The target is a C_GCAxxG_C_C family protein from Oscillospiraceae, or possibly one domain of it, and the starting design is a helical minibinder. The structures and binding effects described here may be plausible, but all are predictions, not measurements.

Target sequence: MSRGEAAYDYFVSGYNCSQSVVLAFSDIFGVEKDVLAKISSGFGGGMGRMREVCGCFSGLVMVLSQVYGYSDPKANSEKRALYELIRSAAEKFREDNGSIICKELLGLEKPEISAQPEARTPEYYQKRPCPMLCKYAAELTEAMINNDK

Starting design: GVSAKEVIDALRELARDDDDFATRNRLYNIAFWLNNAFDAADDDDDDDDDDERSRLVRFAERHYRRSRKKLAAKHPELVAKLDAFFEEFLASQ

Co-folded model of the target and the binder:
Amino acid sequence: MSRGEAAYDYFVSGYNCSQSVVLAFSDIFGVEKDVLAKISSGFGGGMGRMREVCGCFSGLVMVLSQVYGYSDPKANSEKRALYELIRSAAEKFREDNGSIICKELLGLEKPEISAQPEARTPEYYQKRPCPMLCKYAAELTEAMINNDK
Amino acid sequence: GVSAKEVIDALRELARDDDDFATRNRLYNIAFWLNNAFDAADDDDDDDDDDERSRLVRFAERHYRRSRKKLAAKHPELVAKLDAFFEEFLASQ
């Protein structure tokens, strides 16, 4: 199963978009899936349903941070390299999808004011681009890791 | 002219066959928003439905315009169909 297919499957099984992308790469983190699901959970709905940064993109950032991230606060070269990689991912994501912002990706015209999650019905999955965005985000992440730029 | 179903089916067929995930995603985005605009599951015949359809078609067109150059190089017949579809639909609004 490809990373893209895994992310898609996690989303349609009920995980949010951020969790879905991170869990698709769970094997590279060296921690339990429950830990990954919890720490990524707040980024769904474009950060708590505020419809800001897309959770799929946030999940991509978390995965790339595991592979290329830095822990030493003085690691300025590593910090710059990571930020350049994330900016490159954002550029590609925008080029392919038009935005990295949940509200814009969903075509919403008004600010989201409710934290209430939507029911996960068949209609929900048919009318939302998020399952395919999860797949796309995982595919982009995998391509960037394999290319090792 | 060229029907919504015809362009959606063509987009989906090409998206299934393309090995490049970025091109698949671009084709899928156009098909997805067109399908939402023309989904017959809601049978309400009020002005709000017509306004929402037009909004969703314009959103699909934005995805198409962003991708048109790349798609024209790879799928010129599809681009011809999409040009005709969007021109006809938007002229009728």

The binder meets the target mainly through its second helix. At one end, its Phe21 lies against target Tyr136, Glu139, Leu140 and Ala143, while its Arg24 forms a salt bridge with Glu139. In the middle, binder Asn25, Arg26 and Asn29 make polar contacts along target Glu95 to Asn97. Farther on, binder Phe32 and Trp33 gather around target Pro129. The third helix adds Arg55 and Phe59 near target Gly107, and Arg66 beside target Glu95.

Each variant carries one replacement in the binder and is compared with the baseline, the best design so far.

The first variant, F32R, scores below the baseline. Phe32 rests on target Lys127, Arg128 and Pro129, whereas arginine keeps only Pro129, and the binder's Trp33 loses its own contact with that proline. A flexible, positive side chain probably suits this already positive stretch less well than a flat ring.

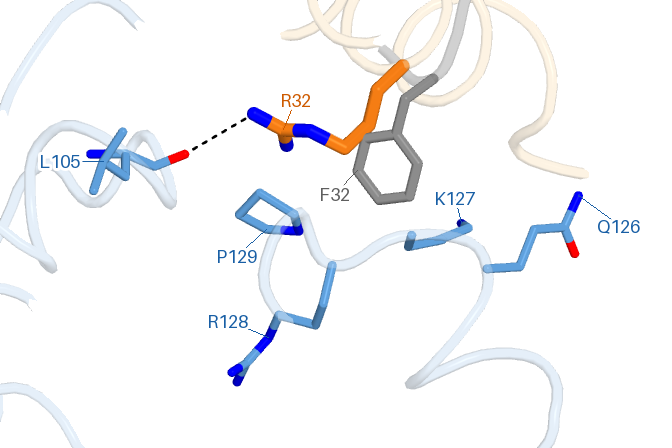
F32R near target Lys127, Arg128 and Pro129, with the old side chain gray, the new one orange and target residues blue. The close-ups each come from a single predicted structure, whose polar contacts are dashed; the text counts only contacts that most of the models share.

F32Q brings a large predicted loss. The model finds no reliable placement for the binder, so there are no new contacts to interpret. Glutamine adds no charge, which suggests that losing the ring is costly in itself.

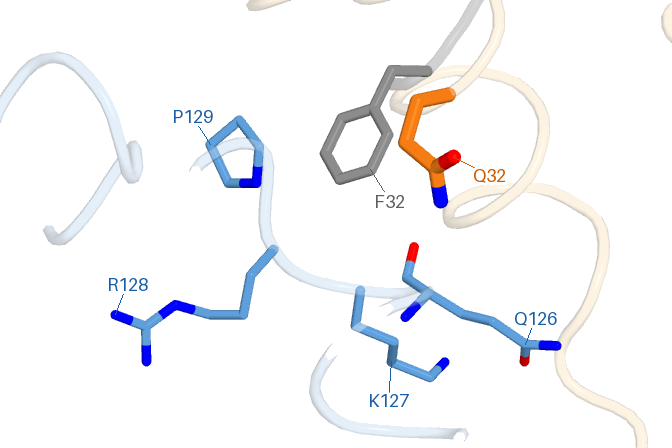
F32Q laid onto the baseline's pose, beside target Gln126 to Pro129.

F32Y is predicted to be harmless, though no improvement. Tyrosine preserves the packing against target Lys127 to Pro129 and adds hydrogen bonds to the backbone of Lys127 and Arg128, while binder Trp33 slips off Pro129. The ring seems to matter more than the added bonds, and Phe32 stays.

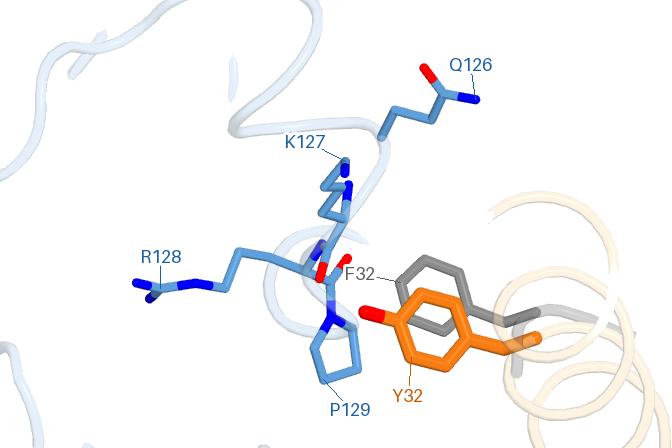
F32Y with target Lys127, Arg128 and Pro129.

With R24Y, the design is far less likely to bind, by the model. The salt bridge to target Glu139 disappears, and tyrosine leans on target Met132 instead. That packing apparently cannot substitute for the charge pair.

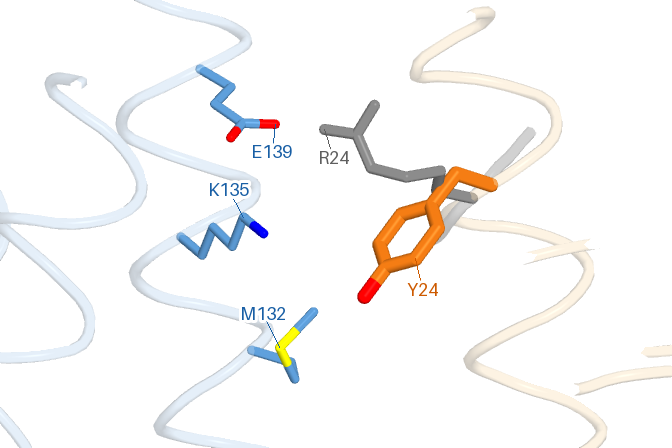
R24Y among target Met132, Lys135 and Glu139.

R24L also scores far below the baseline, and the binder's position becomes uncertain. Leucine, like tyrosine, has no positive charge to offer target Glu139, so both results point to the value of that salt bridge.

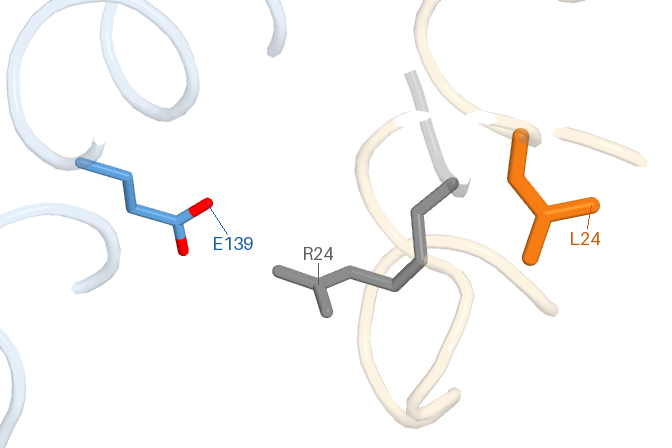
R24L beside target Glu139.

F32N is greatly inferior by the score, again with no dependable pose. Asparagine is short and polar, and presumably cannot cover the target's Lys127 to Pro129 stretch as an aromatic ring does.

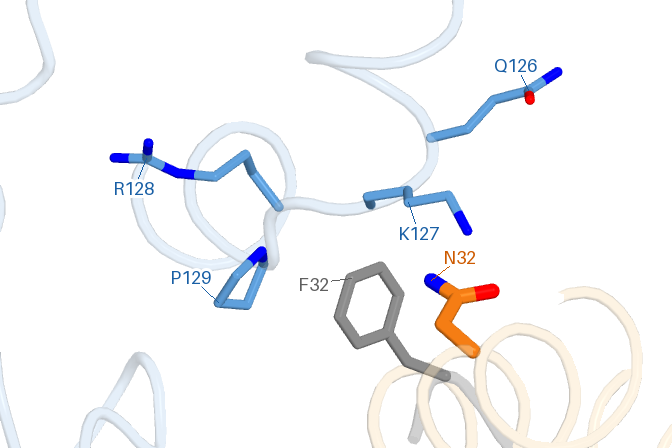
F32N laid onto the baseline's pose, near target Gln126 to Pro129.

On the third helix, F59W gives a predicted loss. Phe59 sits against target Gly107, where the lack of a side chain lets a ring approach the backbone. Tryptophan keeps this contact and also reaches target Glu104, so the contacts alone do not explain the decline.

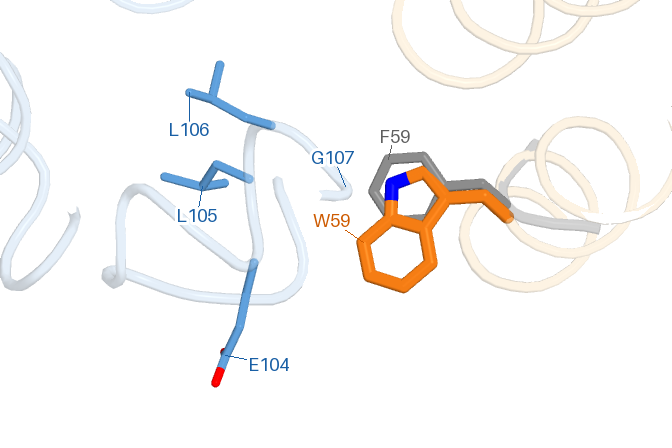
F59W alongside target Glu104 to Gly107.

R66H is predicted to be harmful. Arg66 hydrogen-bonds to the backbone of target Glu95 and lies along Glu95, Asn97 and Gly98. Histidine bonds to the backbone of both Arg94 and Glu95 but no longer touches Asn97. Shorter and mostly neutral, it may be a poorer match for this acidic segment.

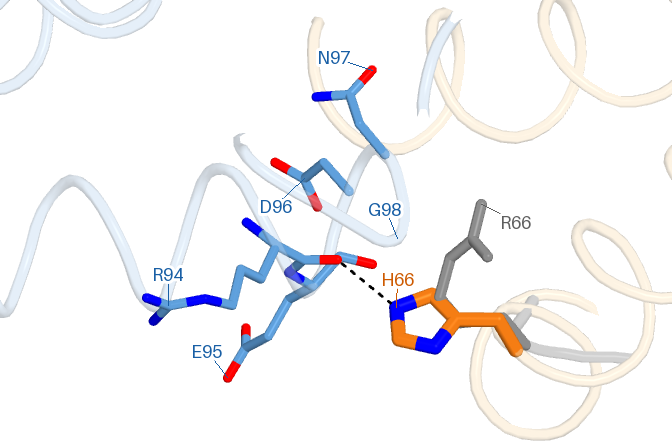
R66H next to target Arg94 to Gly98.

Back on the second helix, N36D scores far below the baseline. Asn36 only grazes target Gln126 and Lys127, and aspartate makes no lasting contact. Nearby, binder Trp33 leaves target Leu106 and Pro129 for Leu105. The new negative charge may unsettle this packing, even though a target lysine is close.

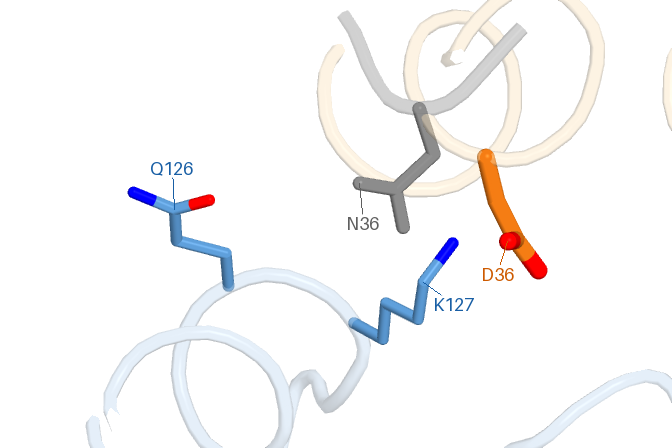
N36D near target Gln126 and Lys127.

A22S yields a predicted gain. Ala22 hardly reaches target Lys92 and Asp96, but serine hydrogen-bonds to both, and binder Arg66 gains a bond to the Asp96 backbone. A hydroxyl can donate and accept hydrogen bonds, which likely suits a spot between opposite charges while adding little bulk. This variant becomes the baseline.

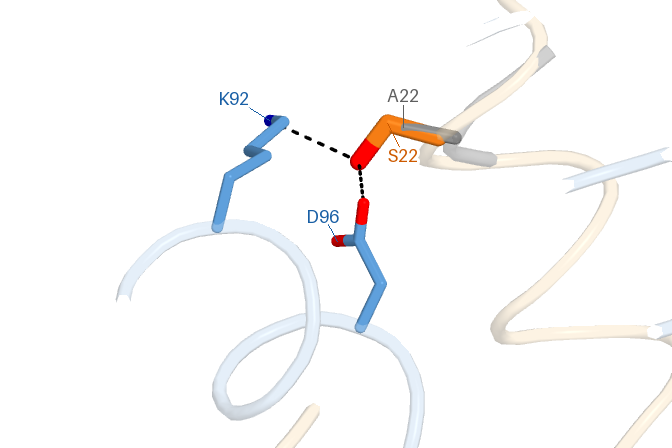
A22S with target Lys92 and Asp96.

F21N leaves the design less likely to bind, by the model. Asparagine still touches target Tyr136 and Glu139 but gives up Leu140 and Ala143, the nonpolar part of the patch under Phe21. The bond from binder Ser22 to target Lys92 also goes. A large hydrophobic side chain appears to fit better here.

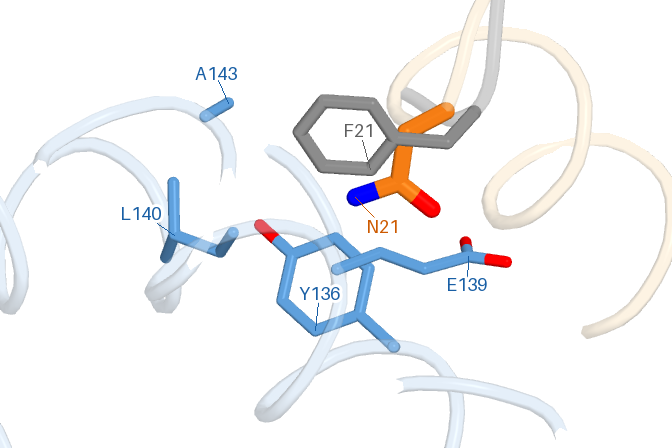
F21N against target Tyr136, Glu139, Leu140 and Ala143.

R26N scores about level with the baseline. Arg26 forms a salt bridge with target Asp96 and a hydrogen bond to the Glu95 backbone, and asparagine trades these for a hydrogen bond to Asp96. A neutral polar partner seems sufficient at this position, but with no predicted gain, Arg26 stays.

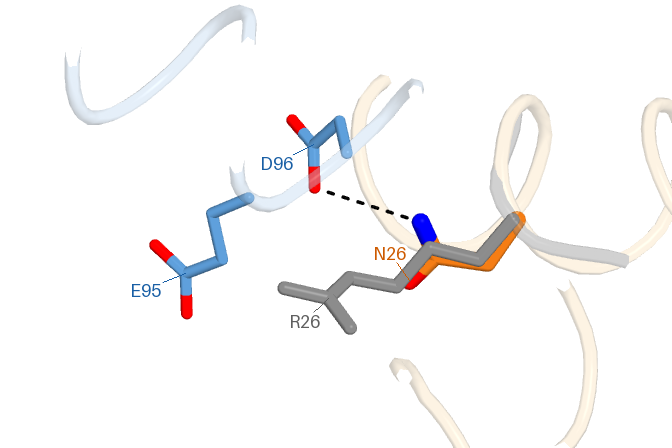
R26N beside target Glu95 and Asp96.

N25Q is superior by the score. Both amides hydrogen-bond to target Asn97 and rest against Tyr136, so the partners do not reveal why. Glutamine's extra methylene may allow a more comfortable geometry, and it generally favors helices more than asparagine does. N25Q joins A22S in the baseline.

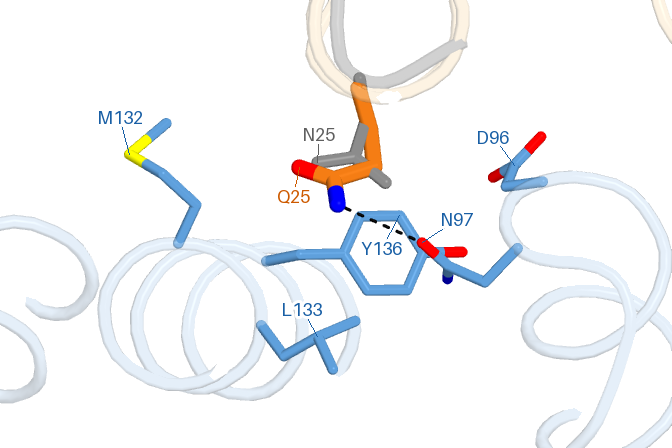
N25Q near target Asp96, Asn97 and Tyr136.

A40V makes no appreciable difference to the score and is not kept. Position 40 lies in a binder loop, where neither alanine nor valine stays in contact with the target, so the added hydrophobic surface probably has nothing to work on.

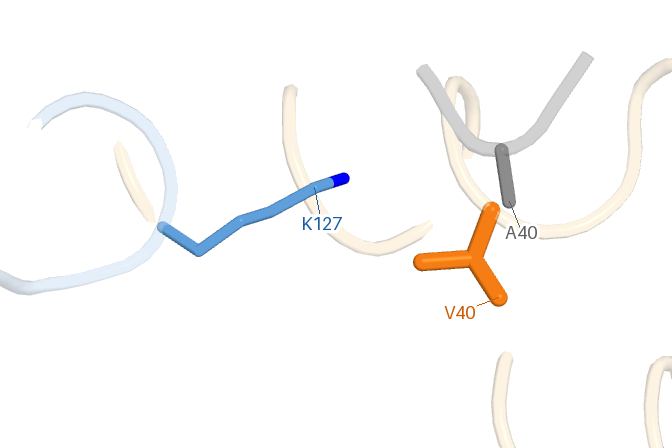
A40V with target Lys127.

For H63R, the prediction is a loss. His63, on the third helix, merely brushes target Asn97, and arginine adds only a glancing contact with Glu104. Meanwhile, binder Arg66 exchanges its backbone bonds with target Glu95 and Asp96 for one with Arg94 and loses its packing on Asn97. A second arginine one turn away may crowd or repel it.

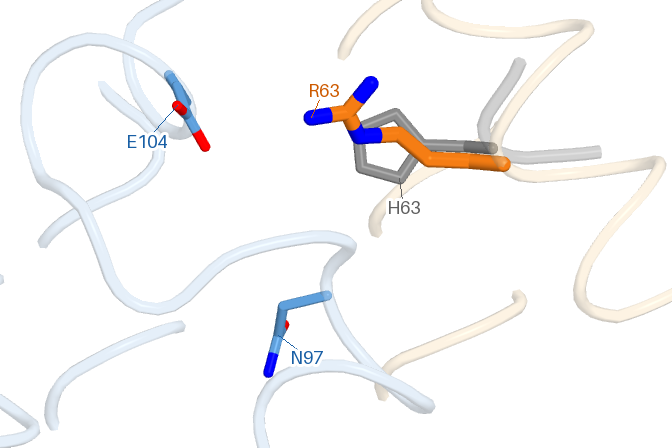
H63R near target Asn97 and Glu104.

N36R is predicted to be neutral. Where asparagine made only slight contact, arginine lies against target Lys127 and hydrogen-bonds to its backbone. Repulsion between their positive charges may offset the benefit. Position 36 thus tolerates arginine far better than aspartate in the model, but Asn36 stays.

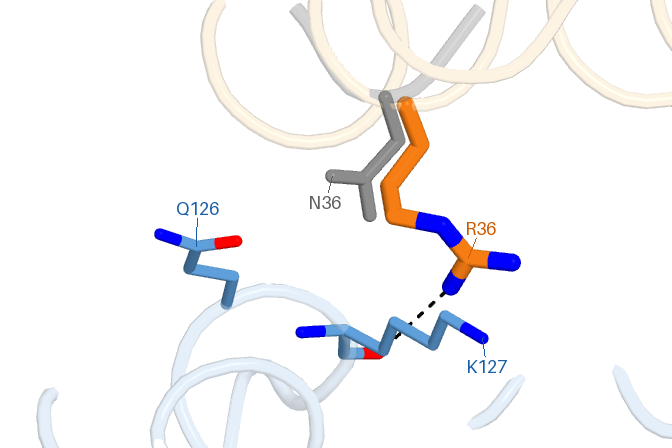
N36R beside target Gln126 and Lys127.

The best design overall carries A22S and N25Q. It scores above the starting design, and its interface is predicted with confidence.

Final design: GVSAKEVIDALRELARDDDDFSTRQRLYNIAFWLNNAFDAADDDDDDDDDDERSRLVRFAERHYRRSRKKLAAKHPELVAKLDAFFEEFLASQ

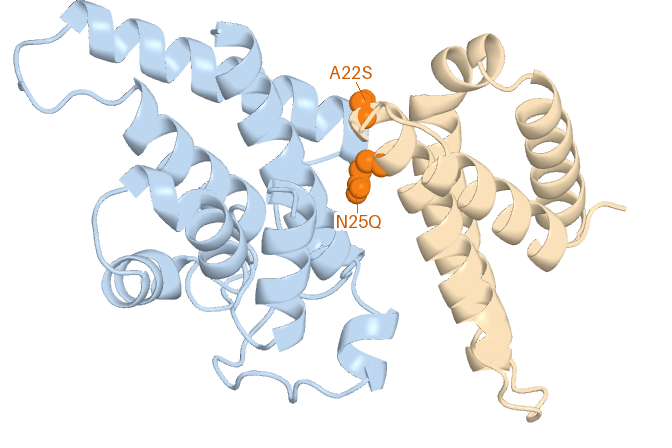
The final complex, with the target pale blue, the binder pale orange and the side chains of Ser22 and Gln25 as orange spheres.

For this target, the predictions favor a helix with aromatic packing at both ends of its contact face. Binder position 21 does better with phenylalanine than with a small amide over target Tyr136, Leu140 and Ala143. Position 32 calls for phenylalanine or tyrosine against target Lys127 to Pro129. Between them, position 24 is best left as arginine, paired with target Glu139.

Along target Lys92 to Gly98, the model prefers well-fitted hydrogen-bonding side chains: serine at binder position 22, glutamine at 25, arginine or asparagine at 26, and arginine at 66. Binder Tyr28, Asn29, Trp33 and Arg55 also touch the target, but their importance is untested.

The predictions argue most strongly against amides at binder position 32, uncharged replacements for Arg24, and aspartate at 36. They also disfavor arginine at 32 or 63, tryptophan at 59 and histidine at 66. Extra contacts alone are a poor guide, since several variants make new ones with no predicted gain.